# Side-chain changes in a minibinder against FabG

An aspartate set among the alanines and valines of a helix marks the site studied here on cyanobacterial 3-oxoacyl-[acyl-carrier-protein] reductase, FabG. Nothing is measured in the laboratory: every structure and outcome is a computed prediction.

Target sequence: MFTEILAQEIGDRGITVNTLLPGPTTPGMFDNMPNEVHEAAANSSPFKWIGRSEDIADVVAFLVSDKARWITAQHIVVNGGANM

Starting 94-residue minibinder: SPFIRFRFDDNLRIVYDEDDAGAFEPLVVRSDDRFNIVTIKAPKGDFNFDDLVEAVFKRLRPFITKEGDFYISVQEDGDFLILRIARRRRDDDR

A model of the two together, with the target as the first chain:
Amino acid sequence: MFTEILAQEIGDRGITVNTLLPGPTTPGMFDNMPNEVHEAAANSSPFKWIGRSEDIADVVAFLVSDKARWITAQHIVVNGGANM
Amino acid sequence: SPFIRFRFDDNLRIVYDEDDAGAFEPLVVRSDDRFNIVTIKAPKGDFNFDDLVEAVFKRLRPFITKEGDFYISVQEDGDFLILRIARRRRDDDR
């Protein structure tokens, strides 16, 4: 709602507005978890590994670049396809 | 202030704005500026937000040539942290 409203209001200035919804990353999930919980989290993704802060940051860098100029008003889940 | 705003000096070093009033809450963009804006909304317990902020800075740092090229703010909202990144669009990018 907020993302779409702001994107609508300022889009005529050539401004894009998007929201990222990241999945859990390492470190974070792994700090106090047993290996079995680790493996279950990794297995929830078709990639079979848990993302890192860099995986989220790469998407941020793309979305703020001019190459993403036709992407606006979006909610983008970045979780390696987890729990699909 | 519920916001921490980061900016870069002429030597591309990170400085804090002590008078930061959350320049992008509620995501206000100044009328004459062009920006690409990304919001990250993340549960506090699921992330090391310092590592996320550092990873974002590492990716953006090569594109920062002067103050005002990027604005980054962090806000707490209940059980979530909100990270907002705004990049000033360059007219000569094609």

The binder's fourth strand pairs with the backbone of target Thr16, Asn18 and Leu20, while its first helix lies against the target helix bearing that aspartate, Asp58. Each variant is made from and compared with the reference, the best design so far. All changes are in the binder.

## 1. Leu52Ile/Ile85Leu/Asp93Arg

Leu52 rests on target Ser53 and Ile56, Ile85 on target Val60, and Asp93 beside the like-charged target Asp66. The variant is predicted to bind about as tightly as the reference, which remains the starting design.

The pose shifts, but both aliphatic replacements keep their partners. Arg93 meets target Arg69, perhaps trading one charge repulsion for another.

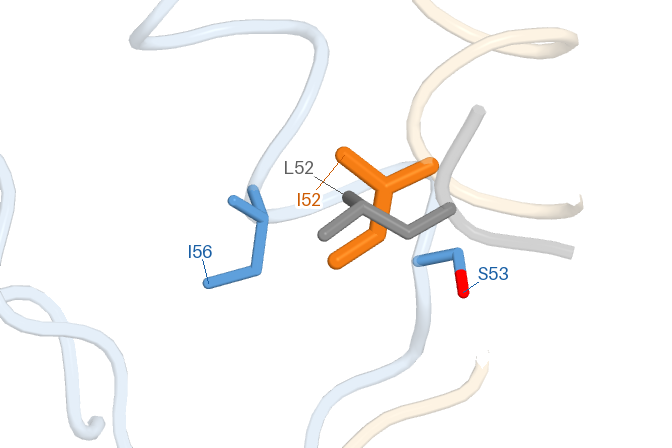
Leu52Ile with target Ser53 and Ile56, showing the old side chain in gray, the new in orange and target residues in blue. Throughout, dashed lines are the polar contacts of just the one model drawn; a bond that most other predictions lack is treated as absent in the text.

## 2. Val29Asn/Phe47Thr/Val56Glu

Val29 grazes target Ile15, Phe47 lies on target Pro22 and Thr25, and Val56 meets target Ala57 and Val60. Predicted affinity worsens greatly.

No reliable binding arrangement emerges. A glutamate facing nonpolar helix residues is a plausible cause, although the changes are not tested separately.

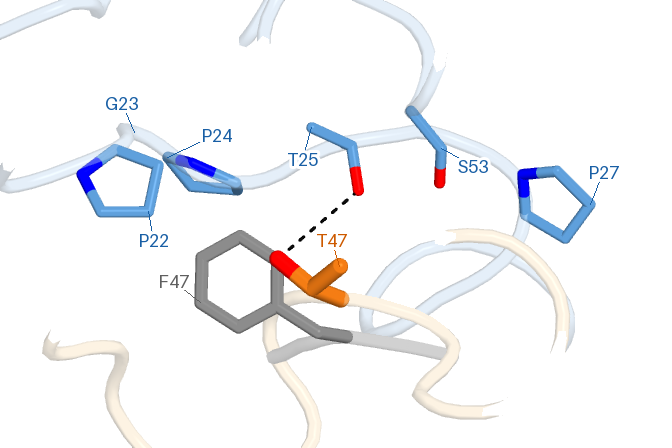
Phe47Thr with target Pro22, Gly23, Pro24, Thr25, Pro27 and Ser53.

## 3. Arg30Asp/Asn36Gln/Val38Ser

Arg30 has no lasting contact, Asn36 hydrogen-bonds to target Thr16 and the Val64 backbone, and Val38 sits against target Leu63 and Val64. The changes seem to diminish predicted affinity.

In a shifted pose, Gln36 touches the same partners without the hydrogen bonds, and Ser38 only brushes the target. Lost bonding and poorer hydrophobic coverage may both contribute.

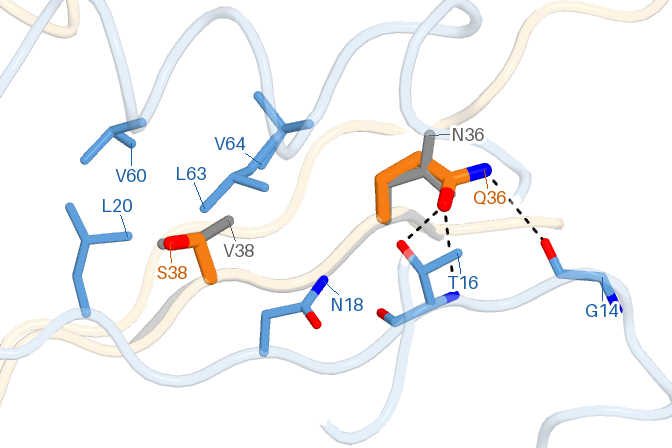
Asn36Gln/Val38Ser with target residues including Thr16, Leu63 and Val64.

## 4. Asn48Val/Val56Asp

Asn48 skims target Pro27, Gly28 and Ser53, while Val56 contacts target Ala57 and Val60. Modelled binding is far worse than that of the reference.

The binder cannot be placed with confidence. Both variants with an acid at position 56 share this result, suggesting that burying a carboxylate there is costly.

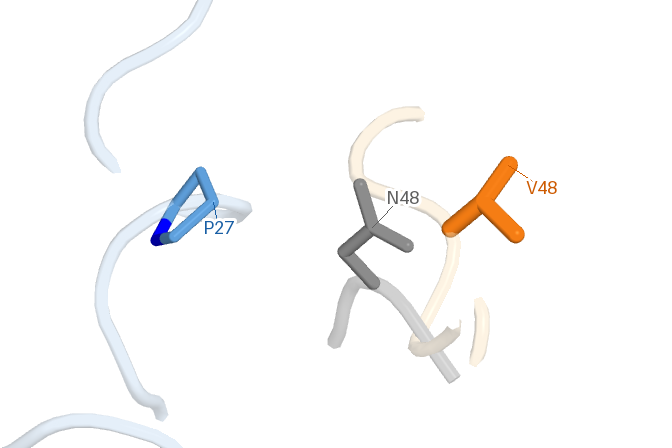
Asn48Val with target Pro27, the variant overlaid on the earlier design's pose.

## 5. Phe47Lys/Arg87Val

Phe47 covers target Pro22 and Thr25, and Arg87 leans on target Val64 and hydrogen-bonds to its backbone. The result is predicted to be a looser binder than the reference.

Neither new residue keeps a stable contact. Lysine probably suits the proline surface poorly, and valine lacks arginine's reach and side-chain hydrogen-bond donors.

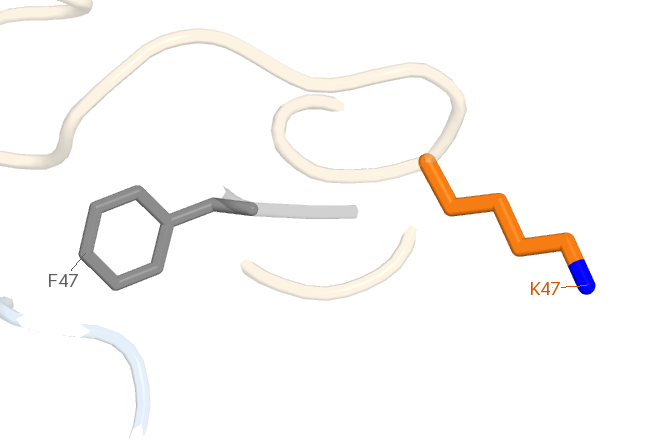
Phe47Lys, with the old binder overlaid on the new pose and no target residue near enough to draw.

## 6. Asp20Pro/Phe35Tyr/Ile37Val

Asp20 has no regular partner, Phe35 pairs with the backbone of target Thr16, and Ile37 pairs with target Thr16 and Asn18 while touching Val17. Computed affinity improves, and this variant becomes the reference.

Val37 keeps the pairing, while Tyr35 makes only light contact. The pose shifts, and binder Arg34 and Asn36 gain hydrogen bonds to the backbones of target Arg13 and Thr16, respectively. The strand may sit better, but no single change can be credited.

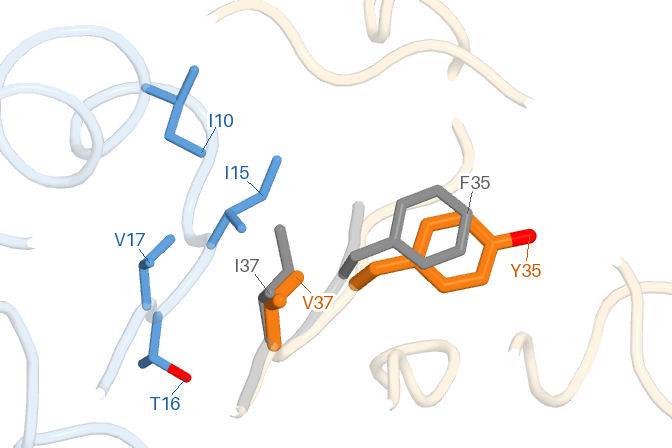
Phe35Tyr/Ile37Val with target Ile10, Ile15, Thr16 and Val17.

## 7. Asp46Asn/Leu52Phe/Arg59Ile

Asp46 contacts target Pro24 and Thr25, and Leu52 meets target Ser53, Ile56 and Ala57. Arg59 lies along target Glu54, Ala57 and Ala61 and forms a salt bridge with Asp58. The changes appear to diminish predicted affinity sharply.

No dependable complex is obtained. Isoleucine cannot form the salt bridge, and phenylalanine may crowd the target helix.

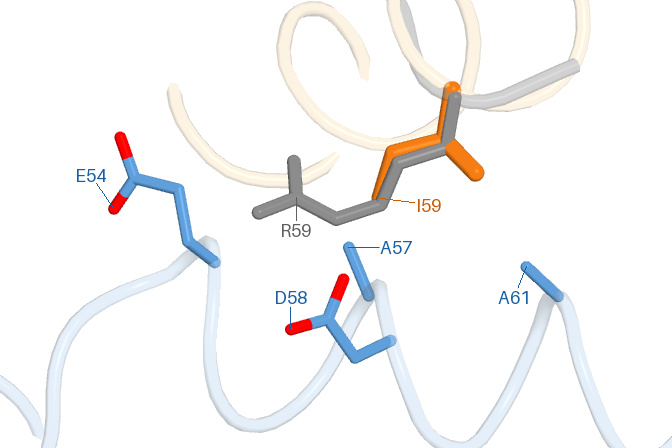
Arg59Ile with target Glu54, Ala57, Asp58 and Ala61.

## 8. Arg59His/Arg89Lys

Arg59 bridges to target Asp58, and Arg89 touches target Gly14 and bonds to its backbone. Binding is expected to be far worse than that of the reference.

The pose shifts, with Lys89 keeping the backbone bond. His59 hydrogen-bonds to target Asp58 and touches Ala61, but loses the salt bridge and its other helix contacts, a likely source of the decline.

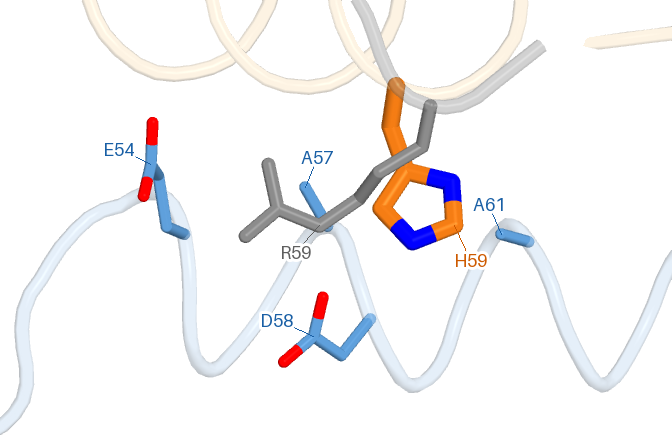
Arg59His with target Glu54, Ala57, Asp58 and Ala61.

## 9. Thr39Val/Phe47Val

Thr39 pairs with the backbone of target Asn18 and Leu20, and Phe47 rests on target Pro22 and Thr25. The variant is predicted to bind more tightly than the reference and replaces it.

Val39 preserves the pairing, and Val47 still reaches target Pro22. Binder Tyr35 now pairs with target Thr16 and binder Val38 reaches target Val60, although the hydrogen bonds gained in variant 6 disappear. Valine's preference for strands may help at position 39, but the two effects cannot be separated.

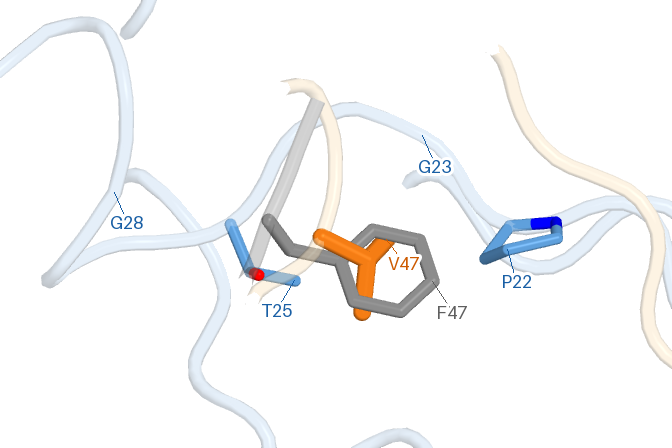
Phe47Val with target Pro22, Gly23, Thr25 and Gly28.

## 10. Asp33Ala/Leu60Val/Asp93Leu

Asp33 grazes target Arg13, Leu60 contacts target Ala61 and Val64, and Asp93 now has no stable partner. Predicted affinity improves, and all three changes enter the reference.

Ala33 remains peripheral and Val60 touches the helix only lightly. Leu93 settles against target Asp66 and Arg69, and binder Asn36 gains a bond to the target Ser65 backbone. A neutral residue at position 93 may suit this mixed-charge patch, though its contribution is not isolated.

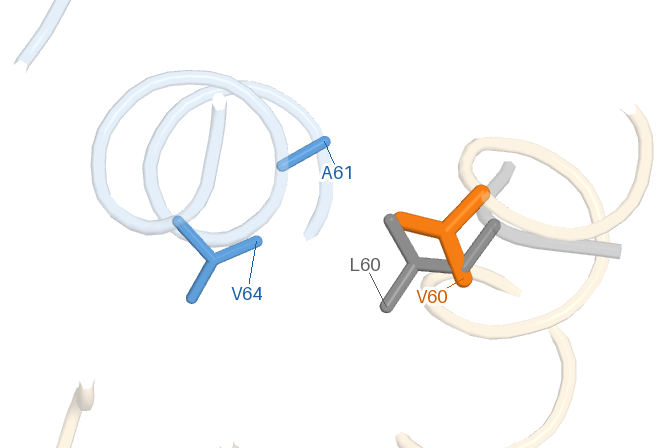
Leu60Val with target Ala61 and Val64.

## 11. Arg34Asp/Leu52Gln/Arg87Val

Arg34 touches target Gly14, Leu52 lies on target Ile56 and Ala57, and Arg87 meets target Val64. The changes seem to reduce computed affinity severely.

The binder's placement becomes uncertain. A polar amide on a nonpolar patch may be responsible, as may the removal of either arginine.

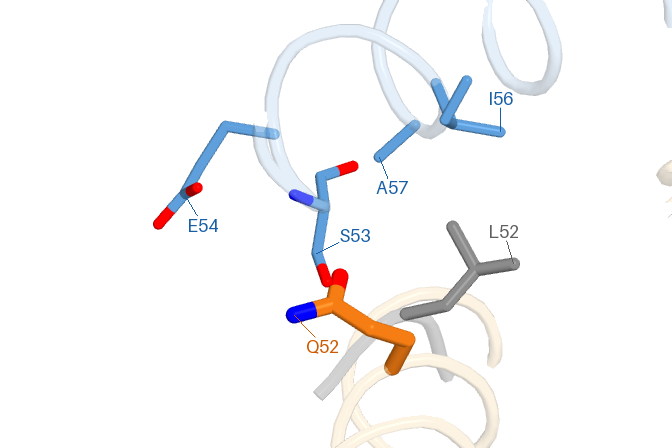
Leu52Gln with target Ser53, Glu54, Ile56 and Ala57, the variant overlaid on the earlier design's pose.

## 12. Tyr35Phe/Arg59Asn

Tyr35 pairs with target Thr16, and Arg59 spans the target helix around Asp58. Predicted binding is worse than that of the reference.

Phe35 retains the pairing. Asn59 hydrogen-bonds to target Asp58 and the Ala57 backbone, but these neutral bonds apparently do not replace the salt bridge.

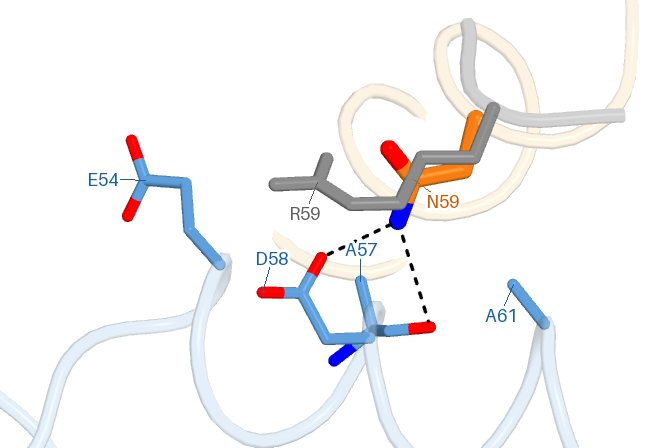
Arg59Asn with target Glu54, Ala57, Asp58 and Ala61.

## 13. Ile4Val/Tyr35Trp/Asp46Trp

Ile4 touches target Arg13, Tyr35 pairs with target Thr16, and Asp46 rests on target Pro24 with a backbone bond to Thr25. The variant is modelled as binding about as tightly as the reference and is not carried forward.

Both tryptophans keep the backbone bonds, with Trp35 adding target Ile15 and Trp46 adding target Gly23 and Met29. Val4 loses its contact and binder Asn36 its bond to target Val64, possibly offsetting the gains.

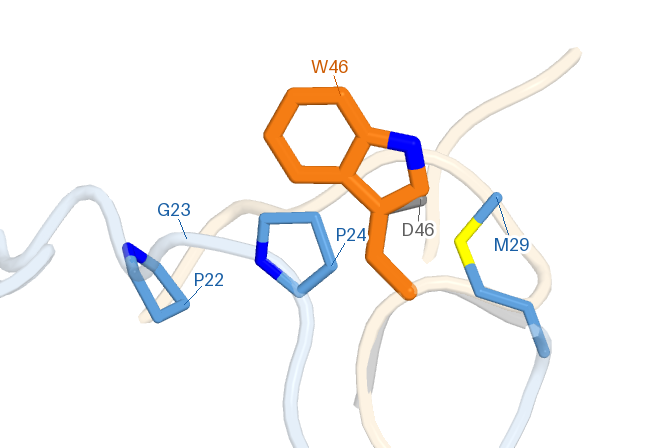
Asp46Trp with target Pro22, Gly23, Pro24 and Met29.

## 14. Leu12Ile/Tyr35Phe/Leu52Gly

Leu12 brushes target Phe2 and Thr19, Tyr35 pairs with target Thr16, and Leu52 covers target Ile56 and Ala57. Computed affinity worsens.

Ile12 has no lasting contact, Phe35 stays paired, and Gly52 merely skims target Ser53. Glycine removes hydrophobic packing and may also destabilize the binder helix.

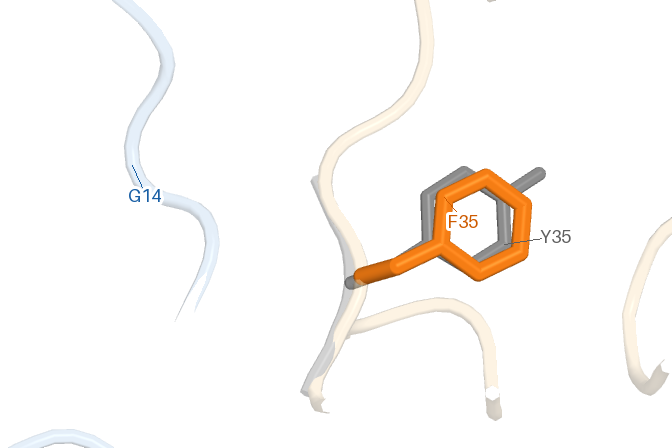
Tyr35Phe with target Gly14.

## 15. Asn11Glu/Leu52Met/Arg89Gln

Asn11 grazes target Phe2, Leu52 sits on target Ile56 and Ala57, and Arg89 bonds to the target Gly14 backbone and touches Arg69. The changes appear to lower predicted affinity.

Glu11 has no stable partner, Met52 exchanges target Ala57 for Ser53, and Gln89 keeps its bond but leaves target Arg69. Either packing change could contribute.

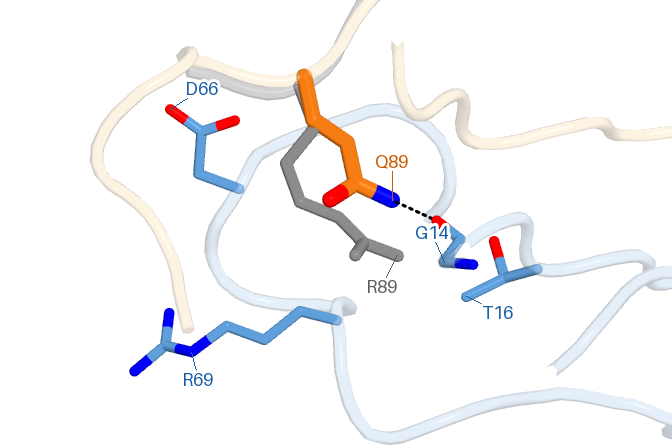
Arg89Gln with target Gly14, Thr16, Asp66 and Arg69.

## 16. Phe8Met/Asp46Arg/Ala55Phe

Phe8 lightly touches target Val17, Asp46 contacts target Pro24 and Thr25, and Ala55 skims target Ser53, Glu54 and Ala57. Modelled binding is worse than that of the reference.

Met8 makes no regular contact, Arg46 adds target Gly23, and Phe55 presses on target Ser53 and Glu54. Binder Arg59 loses target Glu54, which may reflect crowding, but the contacts do not clearly explain the result.

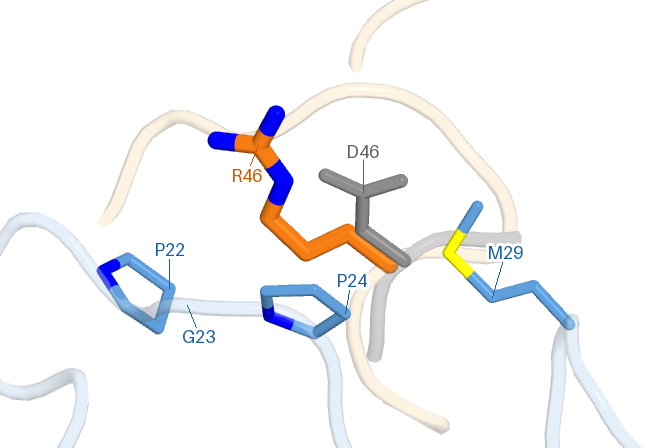
Asp46Arg with target Pro22, Gly23, Pro24 and Met29.

## Final design and target preferences

Variant 10 is the best overall, with predicted binding far better than at the start. It carries Asp20Pro/Asp33Ala/Phe35Tyr/Ile37Val/Thr39Val/Phe47Val/Leu60Val/Asp93Leu.

Final sequence: SPFIRFRFDDNLRIVYDEDPAGAFEPLVVRSDARYNVVVIKAPKGDVNFDDLVEAVFKRVRPFITKEGDFYISVQEDGDFLILRIARRRRDDLR

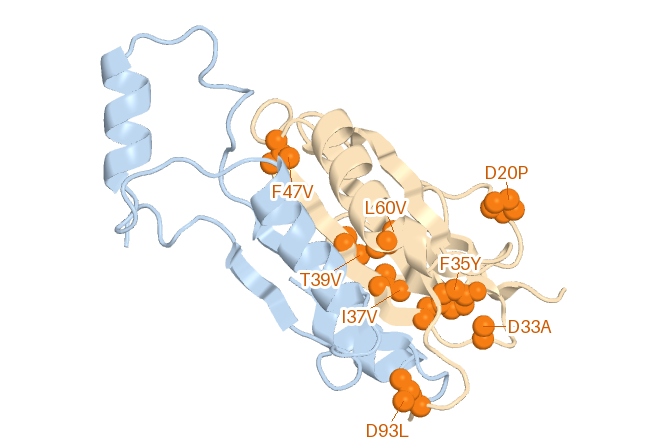
The final complex, with the target pale blue, the binder pale orange and side chains that differ from the start as orange spheres.

The predictions favor a binder strand whose positions 35, 37 and 39 pair with target Thr16, Asn18 and Leu20, with valine suiting the latter two. Between them, binder Asn36 supplies a short hydrogen-bonding amide and Val38 covers target Val60, Leu63 and Val64.

On the binder helix, they favor aliphatic side chains at 52 and 56 against target Ile56, Ala57 and Val60, and arginine at 59 for target Asp58. Elsewhere, the preferred binder has a nonpolar residue at 47 on target Pro22, arginines at 87 and 89, and a neutral residue at 93 by target Asp66 and Arg69.

Because changes are tested in groups, these assignments are inferences. The predictions weigh against acids at binder position 56, polar residues at 38 or 47, departures from leucine or isoleucine at 52, and replacement of Arg59.